Side-chain swaps in an antibody Fv against D-sedoheptulose-7-phosphate isomerase

The starting design is an antibody Fv modelled across helices and neighbouring loops of its target, a bacterial D-sedoheptulose-7-phosphate isomerase. Nothing here rests on binding measurements; every structure and outcome is a prediction.

The target sequence is: MLSCGNGGSHCDAMHFAEELTGRYRENRPGYPAIAISDVSHISCVGNDFGYDHIFSRYVEAVGREGDVLLGISTSGNSGNVIKAIEAAREKGMKVITLTGKDGGKMAGTADIEIRVPHFGYADRIQEIHIKVIHILIQLIEKEMAK

The starting design is: VH: QVQLKQSDAELVKPGASVKISCKASGYTFTNYLMHWVKQKPEQGLDWIGYILPSNGNAKYNEKFKDKVTLTADKSSSTASMHLNSLTSEDSAVYFCKRRNPKTSYWGQGTTLTVSS VL: DILMTQSHKFMSTSVGDRVSITCKASQDLYPYLAWYQQKPGRSPKVLIYSASNRQTGVPDRFTGSGSGTDFTLTISNVQSEDLTDYFCQQTYDMSDTFGVGTKLELK

Modelled complex:
Amino acid sequence: MLSCGNGGSHCDAMHFAEELTGRYRENRPGYPAIAISDVSHISCVGNDFGYDHIFSRYVEAVGREGDVLLGISTSGNSGNVIKAIEAAREKGMKVITLTGKDGGKMAGTADIEIRVPHFGYADRIQEIHIKVIHILIQLIEKEMAK
Amino acid sequence: QVQLKQSDAELVKPGASVKISCKASGYTFTNYLMHWVKQKPEQGLDWIGYILPSNGNAKYNEKFKDKVTLTADKSSSTASMHLNSLTSEDSAVYFCKRRNPKTSYWGQGTTLTVSS
Amino acid sequence: DILMTQSHKFMSTSVGDRVSITCKASQDLYPYLAWYQQKPGRSPKVLIYSASNRQTGVPDRFTGSGSGTDFTLTISNVQSEDLTDYFCQQTYDMSDTFGVGTKLELK
Repeated sequence: MLSCGNGGSHCDAMHFAEELTGRYRENRPGYPAIAISDVSHISCVGNDFGYDHIFSRYVEAVGREGDVLLGISTSGNSGNVIKAIEAAREKGMKVITLTGKDGGKMAGTADIEIRVPHFGYADRIQEIHIKVIHILIQLIEKEMAK
Repeated sequence: QVQLKQSDAELVKPGASVKISCKASGYTFTNYLMHWVKQKPEQGLDWIGYILPSNGNAKYNEKFKDKVTLTADKSSSTASMHLNSLTSEDSAVYFCKRRNPKTSYWGQGTTLTVSS
Repeated sequence: DILMTQSHKFMSTSVGDRVSITCKASQDLYPYLAWYQQKPGRSPKVLIYSASNRQTGVPDRFTGSGSGTDFTLTISNVQSEDLTDYFCQQTYDMSDTFGVGTKLELK
């Protein structure tokens, strides 16, 4: 799995990946996940290919058919997350999004969208997103234990 | 061995509707977007939109939003474009296309002729 | 929307010559541009992706250059089979915007 997001949604993307590669609750094997967070990559791509492509360039390089992208944007309008979704589609990946408000430009672009329909500040949306992340990890653990 | 095979050329009258199909093979149909492009002589290529076959969601160029409806049938691996209320301006070659980071895979094109 | 401009709809050349076809974008594309060749009755074929990377099987005489808003396709030692249509396409986003094309003709 690959995960991406900006600001607090970047922290959520890292939290998702860490709980798969590390652990959530019970000890179990590490599961493959990477948050797109390498500062050297982000700096290089932002400078040479534009900040809109900091996540998409990683997806292009590392993503494989059948992999899953988790794209996180409280507004649904994060340009670099949208470009990552587009790159994932060119790689034959599946896409899950965590969005807020009306889903923005990301609405309808994922195989599965989990939208928090809150139009206030992003912090309340992110509180729900972290709950969803823990649920997703629990479901993944149950499926992988079979 | 990715192949996109489009339906045969169509000759239709103004005011009618038509469906152009694109059958995909050699890859997992539901994993990739299917794009559609219009080519009129001497006017180049116009992007119409795309569809995500896994859920049937489509995105349209505003220019074509009221003219075109995109659908996909997962069981037959077939994407379809429906054009309504045909006029002579709709006479063109229409392509389906799957994007790829290095190259794209194109259908052979379907010629639509709208004539009295 | 990103606008792609090919300023010459027609260009005349001779076999063996060097010709350059230009494409301008309405915004910075970085290297996100492709060049296509299209022969009559055929679908477009990618020659160059990412502004300068030659697609597998494309002859060395085709060279892509430029970045930002100004891009060039250069054909050295033009062959008779090269006398056809050439299009640029922005690949910065998925709204597949194309130039109107440049037809390369015998002088």

HC and LC mark the binder's heavy and light chains. Residues are numbered sequentially along each chain, without an antibody numbering scheme.

In CDR-H1, HC Thr28 and HC Tyr32 hydrogen-bond to target Glu65, and the tyrosine also rests against target Glu90, Lys91 and Gly92. HC Asn31 hydrogen-bonds to target Lys94 and the backbone of Gly92. HC Leu33 and HC Leu52 lie against target Arg89. In CDR-H2, HC Ser54 hydrogen-bonds to target Asp111, while HC Asn55 and HC Asn57 bond to the target backbone at Ala110 and Gly108, respectively. In CDR-H3, HC Arg99 forms a salt bridge with target Glu90, which also contacts HC Pro101.

The light chain contributes mostly packing. LC Tyr30 and LC Pro31 meet target Phe49, LC Tyr32 meets target His53, and LC Met94 meets target Glu86. LC Tyr92 lies against target His53 and Lys83 and hydrogen-bonds to target Asp52. Each round alters the running best, which at first is this design.

Does the HC p.Thr30Tyr variant bind the target more tightly or more loosely than the running best does? More loosely, by prediction. HC Thr30, in CDR-H1, only grazes target Lys94. With tyrosine there, the complex cannot be modelled with confidence, so there are no new contacts to interpret. The large ring may fit poorly where the small threonine sits, but that is only an inference. The starting design stays.

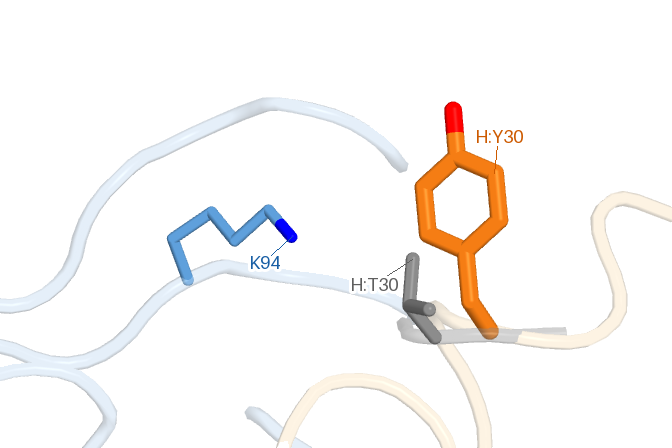
HC p.Thr30Tyr is shown with the old side chain in gray, the new one in orange and target Lys94 in blue. Dashes in these pictures mark polar contacts in a single prediction; some don't hold up in repeat predictions, and the text doesn't count them.

Would the HC p.Arg99Pro variant bind the target better or worse than the running best? Worse, the prediction says. HC Arg99 lies against target Glu90 and pairs with its negative charge. Proline has neither the charge nor the reach to do this, and its ring restricts the backbone. No reliable placement emerges for the variant, so a lost salt bridge and a reshaped CDR-H3 both remain possible explanations. The swap is dropped.

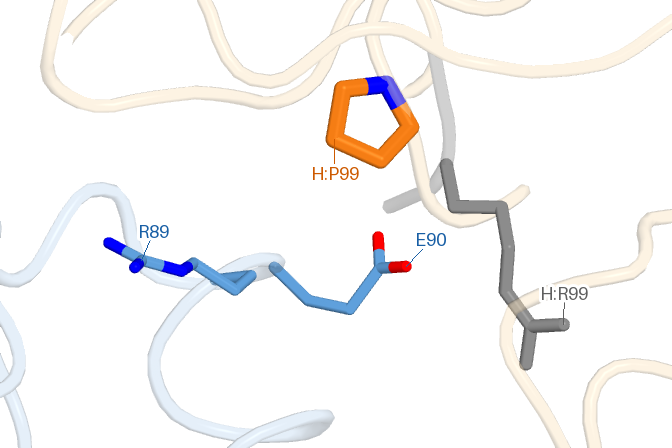
HC p.Arg99Pro is shown with target Arg89 and Glu90.

Would LC p.Met94Leu be a gain or a loss for binding to the target? A predicted gain. At this CDR-L3 position, methionine rests on target Glu86, whereas leucine contacts both Glu86 and Glu90, a turn apart on the target helix. Elsewhere, LC Tyr32 gains a hydrogen bond to target Glu60. Even charged side chains have nonpolar stems, and the branched, less flexible leucine may settle against these more readily. The variant becomes the running best.

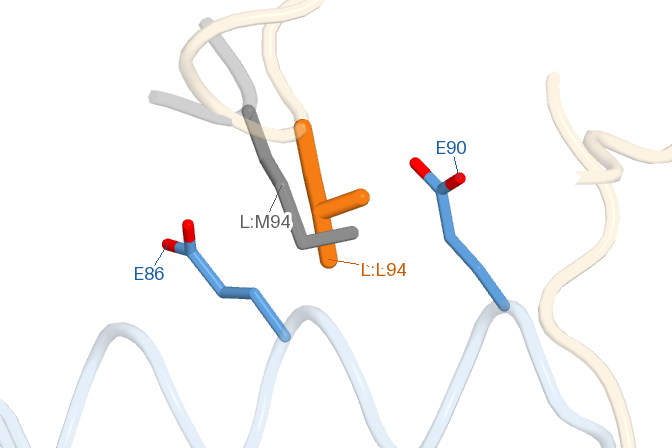
LC p.Met94Leu is shown with target Glu86 and Glu90.

Is the effect of HC p.Asn100Thr on interface affinity enhancing, neutral or detrimental? Enhancing, as computed. Both the old and the new side chain merely brush target Glu90, so the local contacts do not explain the result. Farther away, the backbone of HC Thr30 gains a hydrogen bond to target Lys94 and LC Leu94 reaches target Arg89, while LC Pro31 leaves target Phe49. Threonine branches close to the backbone and may adjust CDR-H3 enough to reseat the Fv. The swap is carried forward with LC Leu94.

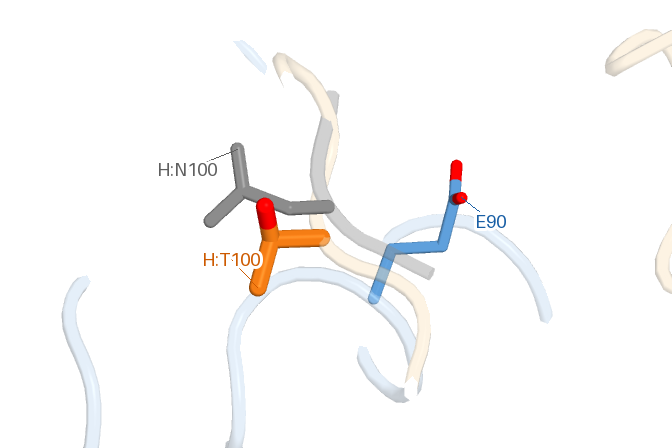
HC p.Asn100Thr is shown with target Glu90.

Is it true or false that the LC p.Tyr32Lys variant and the running best bind the target about equally? False; the variant is predicted to bind better. The CDR-L1 tyrosine lies against target Glu60 and hydrogen-bonds to it, whereas lysine forms a salt bridge with the same residue. A flexible, positively charged side chain appears to suit this carboxylate better than a neutral ring does, even though LC Leu94 loses its contact with target Glu90. LC Lys32 joins the running best.

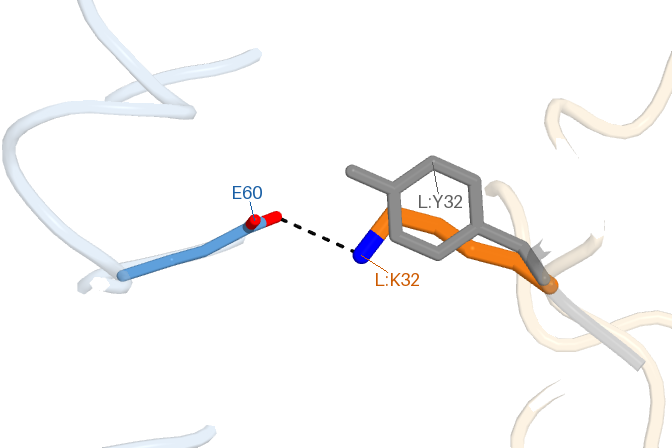
LC p.Tyr32Lys is shown with target Glu60.

Does HC p.Asn57His/LC p.Tyr92Glu leave the target bound more firmly than the running best does? No, less firmly, according to the prediction. HC His57 touches target Gly108 and Thr109 but lacks the asparagine's hydrogen bond to the Gly108 backbone. LC Glu92 keeps its backbone hydrogen bond to target Lys83 and adds a salt bridge there, but gives up the tyrosine's packing against target His53 and Lys83.

Elsewhere, HC Asn55 trades a hydrogen bond to the target backbone at Asp111 for one at Gly108. The bond from the HC Thr30 backbone to target Lys94 disappears, as does the contact of LC Leu94 with target Arg89. The new salt bridge apparently cannot repay these losses, though neither swap can be blamed alone. Both are dropped.

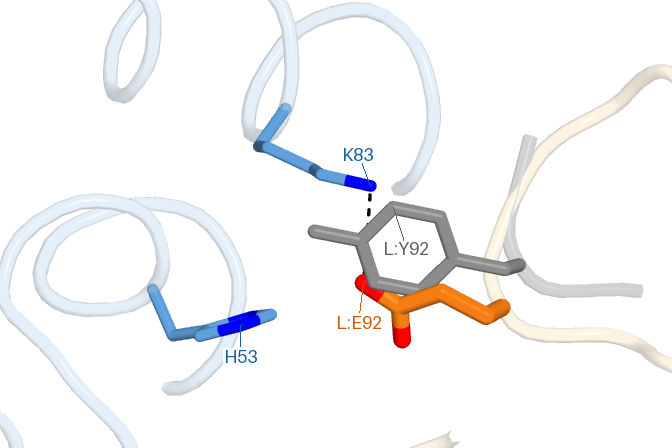
LC p.Tyr92Glu is shown with target His53 and Lys83.

Does HC p.Arg99Trp make the Fv bind more tightly or more loosely than the running best? Far more loosely, by prediction. Tryptophan lies against target Glu90 but cannot replace the arginine's salt bridge. Since proline also fares worse here, the simplest reading is that this site favors a positive charge, and that covering the carboxylate with a bulky neutral ring is a poor substitute. HC Arg99 stays.

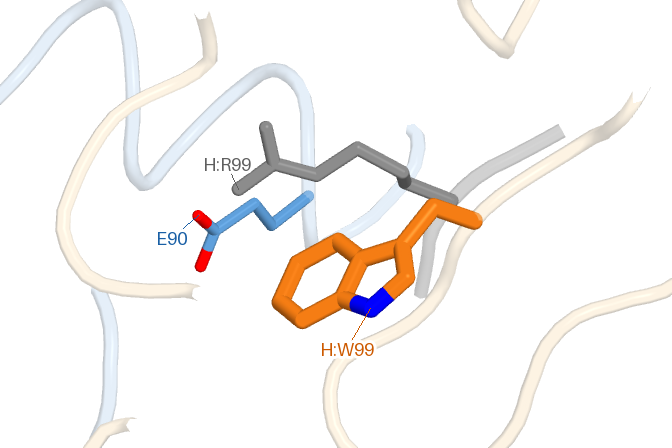
HC p.Arg99Trp is shown with target Glu90.

Would the HC p.Asn55Thr variant bind better or worse than the running best? Neither; its predicted binding is about the same. The asparagine hydrogen-bonds to the backbone of target Ala110 and Asp111, while threonine simply rests against Asp111. Those bonds may bring little net benefit, since polar groups must give up water to form them, or the compact threonine may compensate by fitting well. The running best is unchanged.

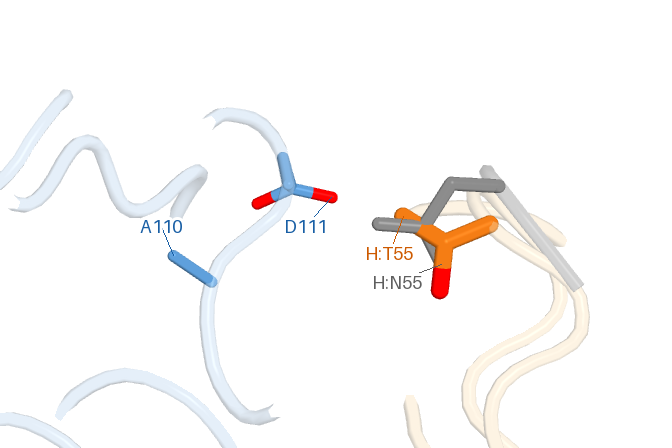
HC p.Asn55Thr is shown with target Ala110 and Asp111.

Would HC p.Asn57Gly/LC p.Ser95Gln be a gain or a loss for binding? Neither one, as modelled. Glycine at HC 57 gives up the asparagine's packing and hydrogen bond at target Gly108, and HC Thr30 loses a hydrogen bond to target Lys94. At LC 95, in CDR-L3, neither serine nor glutamine touches the target consistently. The HC Asn57 contacts may be dispensable, although the paired swaps could also be offsetting each other. Neither is kept.

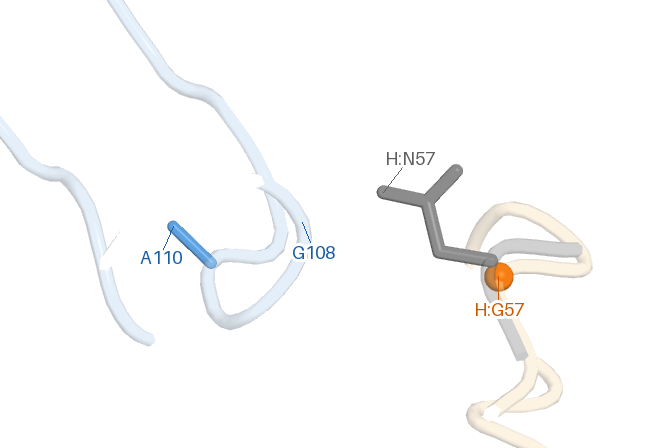
HC p.Asn57Gly is shown with target Gly108 and Ala110.

Is HC p.Asn55His enhancing, neutral or detrimental for interface affinity? Detrimental, as computed. Like threonine, histidine replaces the hydrogen bonds to the backbone of target Ala110 and Asp111 with packing against Asp111. Because threonine is tolerated, the lost bonds alone are unlikely to explain this round. The larger, rigid ring more plausibly sits awkwardly against the target loop. HC Asn55 stays.

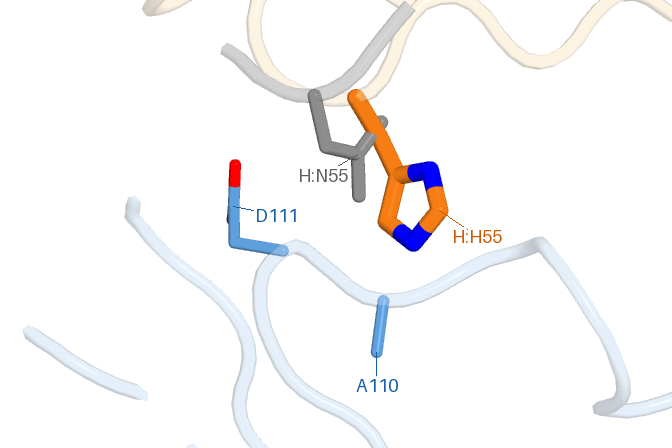
HC p.Asn55His is shown with target Ala110 and Asp111.

Is it true or false that the LC p.Asp93Asn variant and the running best bind about equally? True, about equally in the prediction. Either side chain at this CDR-L3 position makes only glancing contact with target Lys83 and Glu86. Removing the negative charge could weaken both an attraction to the lysine and a repulsion from the glutamate, leaving little net change. The running best is unchanged.

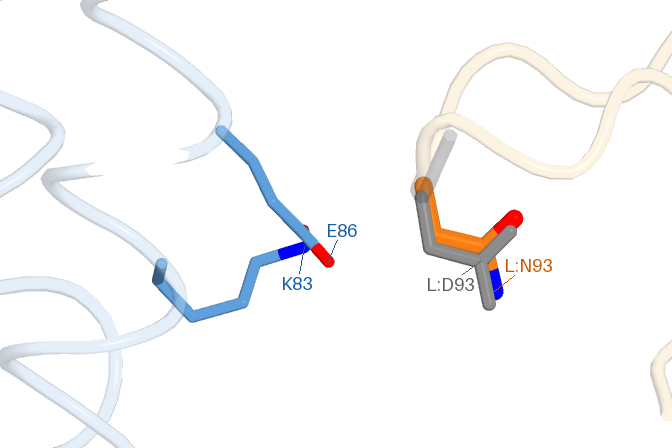
LC p.Asp93Asn is shown with target Lys83 and Glu86.

Does LC p.Asp96Glu leave the target bound more firmly than the running best does? No, about as firmly, by prediction. Neither acid at this CDR-L3 position has a lasting contact with the target. Nearby, LC Asp93 gains a salt bridge with target Lys83 but also comes close to the like charge of target Glu86, and these effects may cancel. The swap is not carried forward.

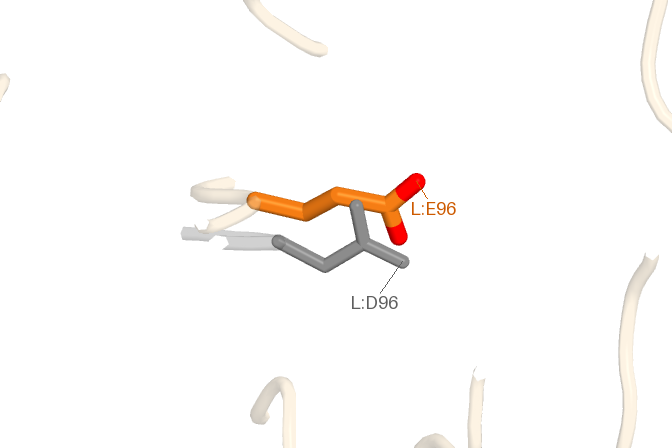
LC p.Asp96Glu is shown with no target residue near enough to be drawn.

Does the HC p.Thr103Asn variant bind more tightly or more loosely than the running best? Neither; it is expected to bind about as well. This part of CDR-H3 makes no consistent contact with the target before or after the swap, so exchanging one small polar residue for another probably leaves the interface much as it is. HC Thr103 stays.

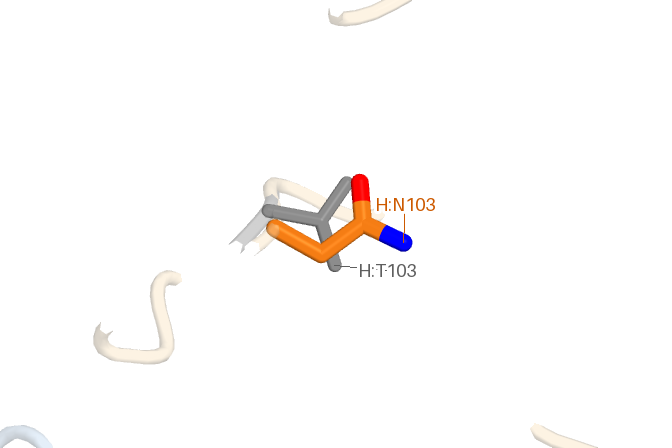
HC p.Thr103Asn is shown with no target residue near enough to be drawn.

Would the LC p.Asp93Asn/LC p.Ser95Leu variant bind better or worse than the running best? Better, the prediction says. LC Asn93, like the aspartate, only skims target Lys83 and Glu86, and neither serine nor leucine at LC 95 holds a contact with the target. On the other chain, HC Arg99 now packs against target Glu90 as well as pairing with its charge.

LC p.Asp93Asn alone is neutral on this same background, which points to LC Leu95, acting either by itself or together with the asparagine. Glutamine at LC 95 brings no gain in its own pairing. Direct contacts do not explain the improvement, but a nonpolar leucine might help position the loops from within the Fv. Both swaps enter the running best.

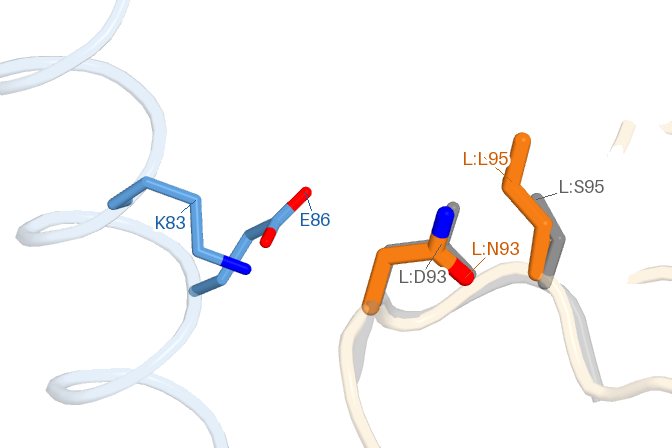
LC p.Asp93Asn/LC p.Ser95Leu is shown with target Lys83 and Glu86.

Would HC p.Leu52Tyr/HC p.Ser54Thr be a gain or a loss for binding? A large predicted loss. HC Tyr52 keeps the leucine's packing against target Arg89 and Asp111 and adds hydrogen bonds to them. HC Thr54 hydrogen-bonds to target Lys94, where the serine bonds to target Asp111. Elsewhere, LC Tyr30 gains contact with target Phe49, but HC Thr30 loses a hydrogen bond to target Lys94, HC Asn55 loses its bond to the target Asp111 backbone, and HC Arg99 no longer packs against target Glu90.

Added bulk in CDR-H2 may push established contacts out of place, at a cost the new hydrogen bonds cannot cover. The round does not separate the effects of the two swaps, and both are dropped.

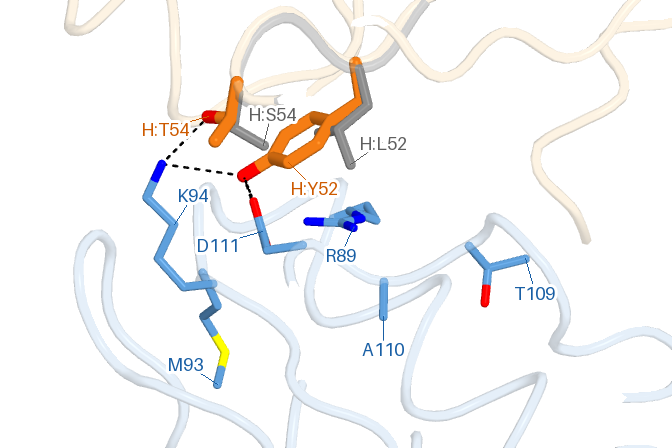
HC p.Leu52Tyr/HC p.Ser54Thr is shown with target residues including Arg89, Lys94 and Asp111.

The overall best design carries HC p.Asn100Thr/LC p.Tyr32Lys/LC p.Asp93Asn/LC p.Met94Leu/LC p.Ser95Leu. It is predicted to bind far better than the starting design, and its interface is modelled with confidence.

Its sequence is: VH: QVQLKQSDAELVKPGASVKISCKASGYTFTNYLMHWVKQKPEQGLDWIGYILPSNGNAKYNEKFKDKVTLTADKSSSTASMHLNSLTSEDSAVYFCKRRTPKTSYWGQGTTLTVSS VL: DILMTQSHKFMSTSVGDRVSITCKASQDLYPKLAWYQQKPGRSPKVLIYSASNRQTGVPDRFTGSGSGTDFTLTISNVQSEDLTDYFCQQTYNLLDTFGVGTKLELK

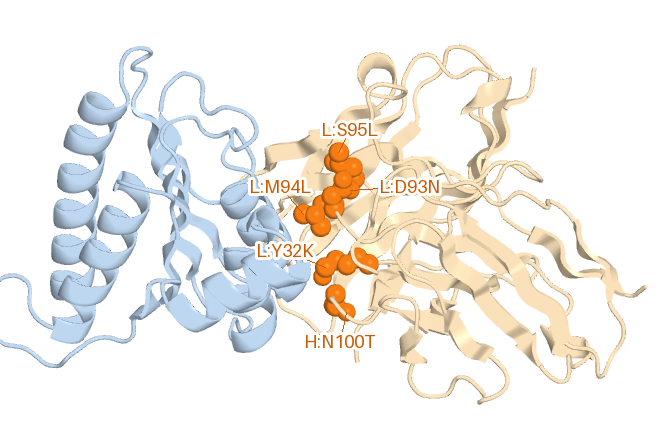
The whole final complex is shown with the target in pale blue, the binder in pale orange and the side chains that differ from the start as orange spheres.

The predictions favor positive side chains facing the glutamates of the target's helices, with HC Arg99 at target Glu90 and LC Lys32 at target Glu60. They also favor leucine at LC 94, against target Glu86 and Arg89. The best design retains HC Leu33 and HC Leu52 against target Arg89, HC Tyr32 over target Glu65 and Glu90 to Gly92, and LC Tyr30 and LC Tyr92 against target His53, although none of these is tested alone.

Compact polar side chains appear to suit the rest of the site. HC Thr30 and HC Asn31 hydrogen-bond to target Lys94, and HC Ser54, HC Asn55 and HC Asn57 follow the target loop from Gly108 to Asp111, with threonine tolerated at HC 55. Residues with little direct contact also matter, since the predictions prefer HC Thr100 and the pairing of LC Asn93 with LC Leu95.

The predictions argue against proline or tryptophan at HC 99, large rings at HC 30 or HC 55, enlarging HC 52 and HC 54 together, and combining HC His57 with LC Glu92. In these models, a new hydrogen bond or salt bridge is no assurance of a gain when the contacts around it are lost.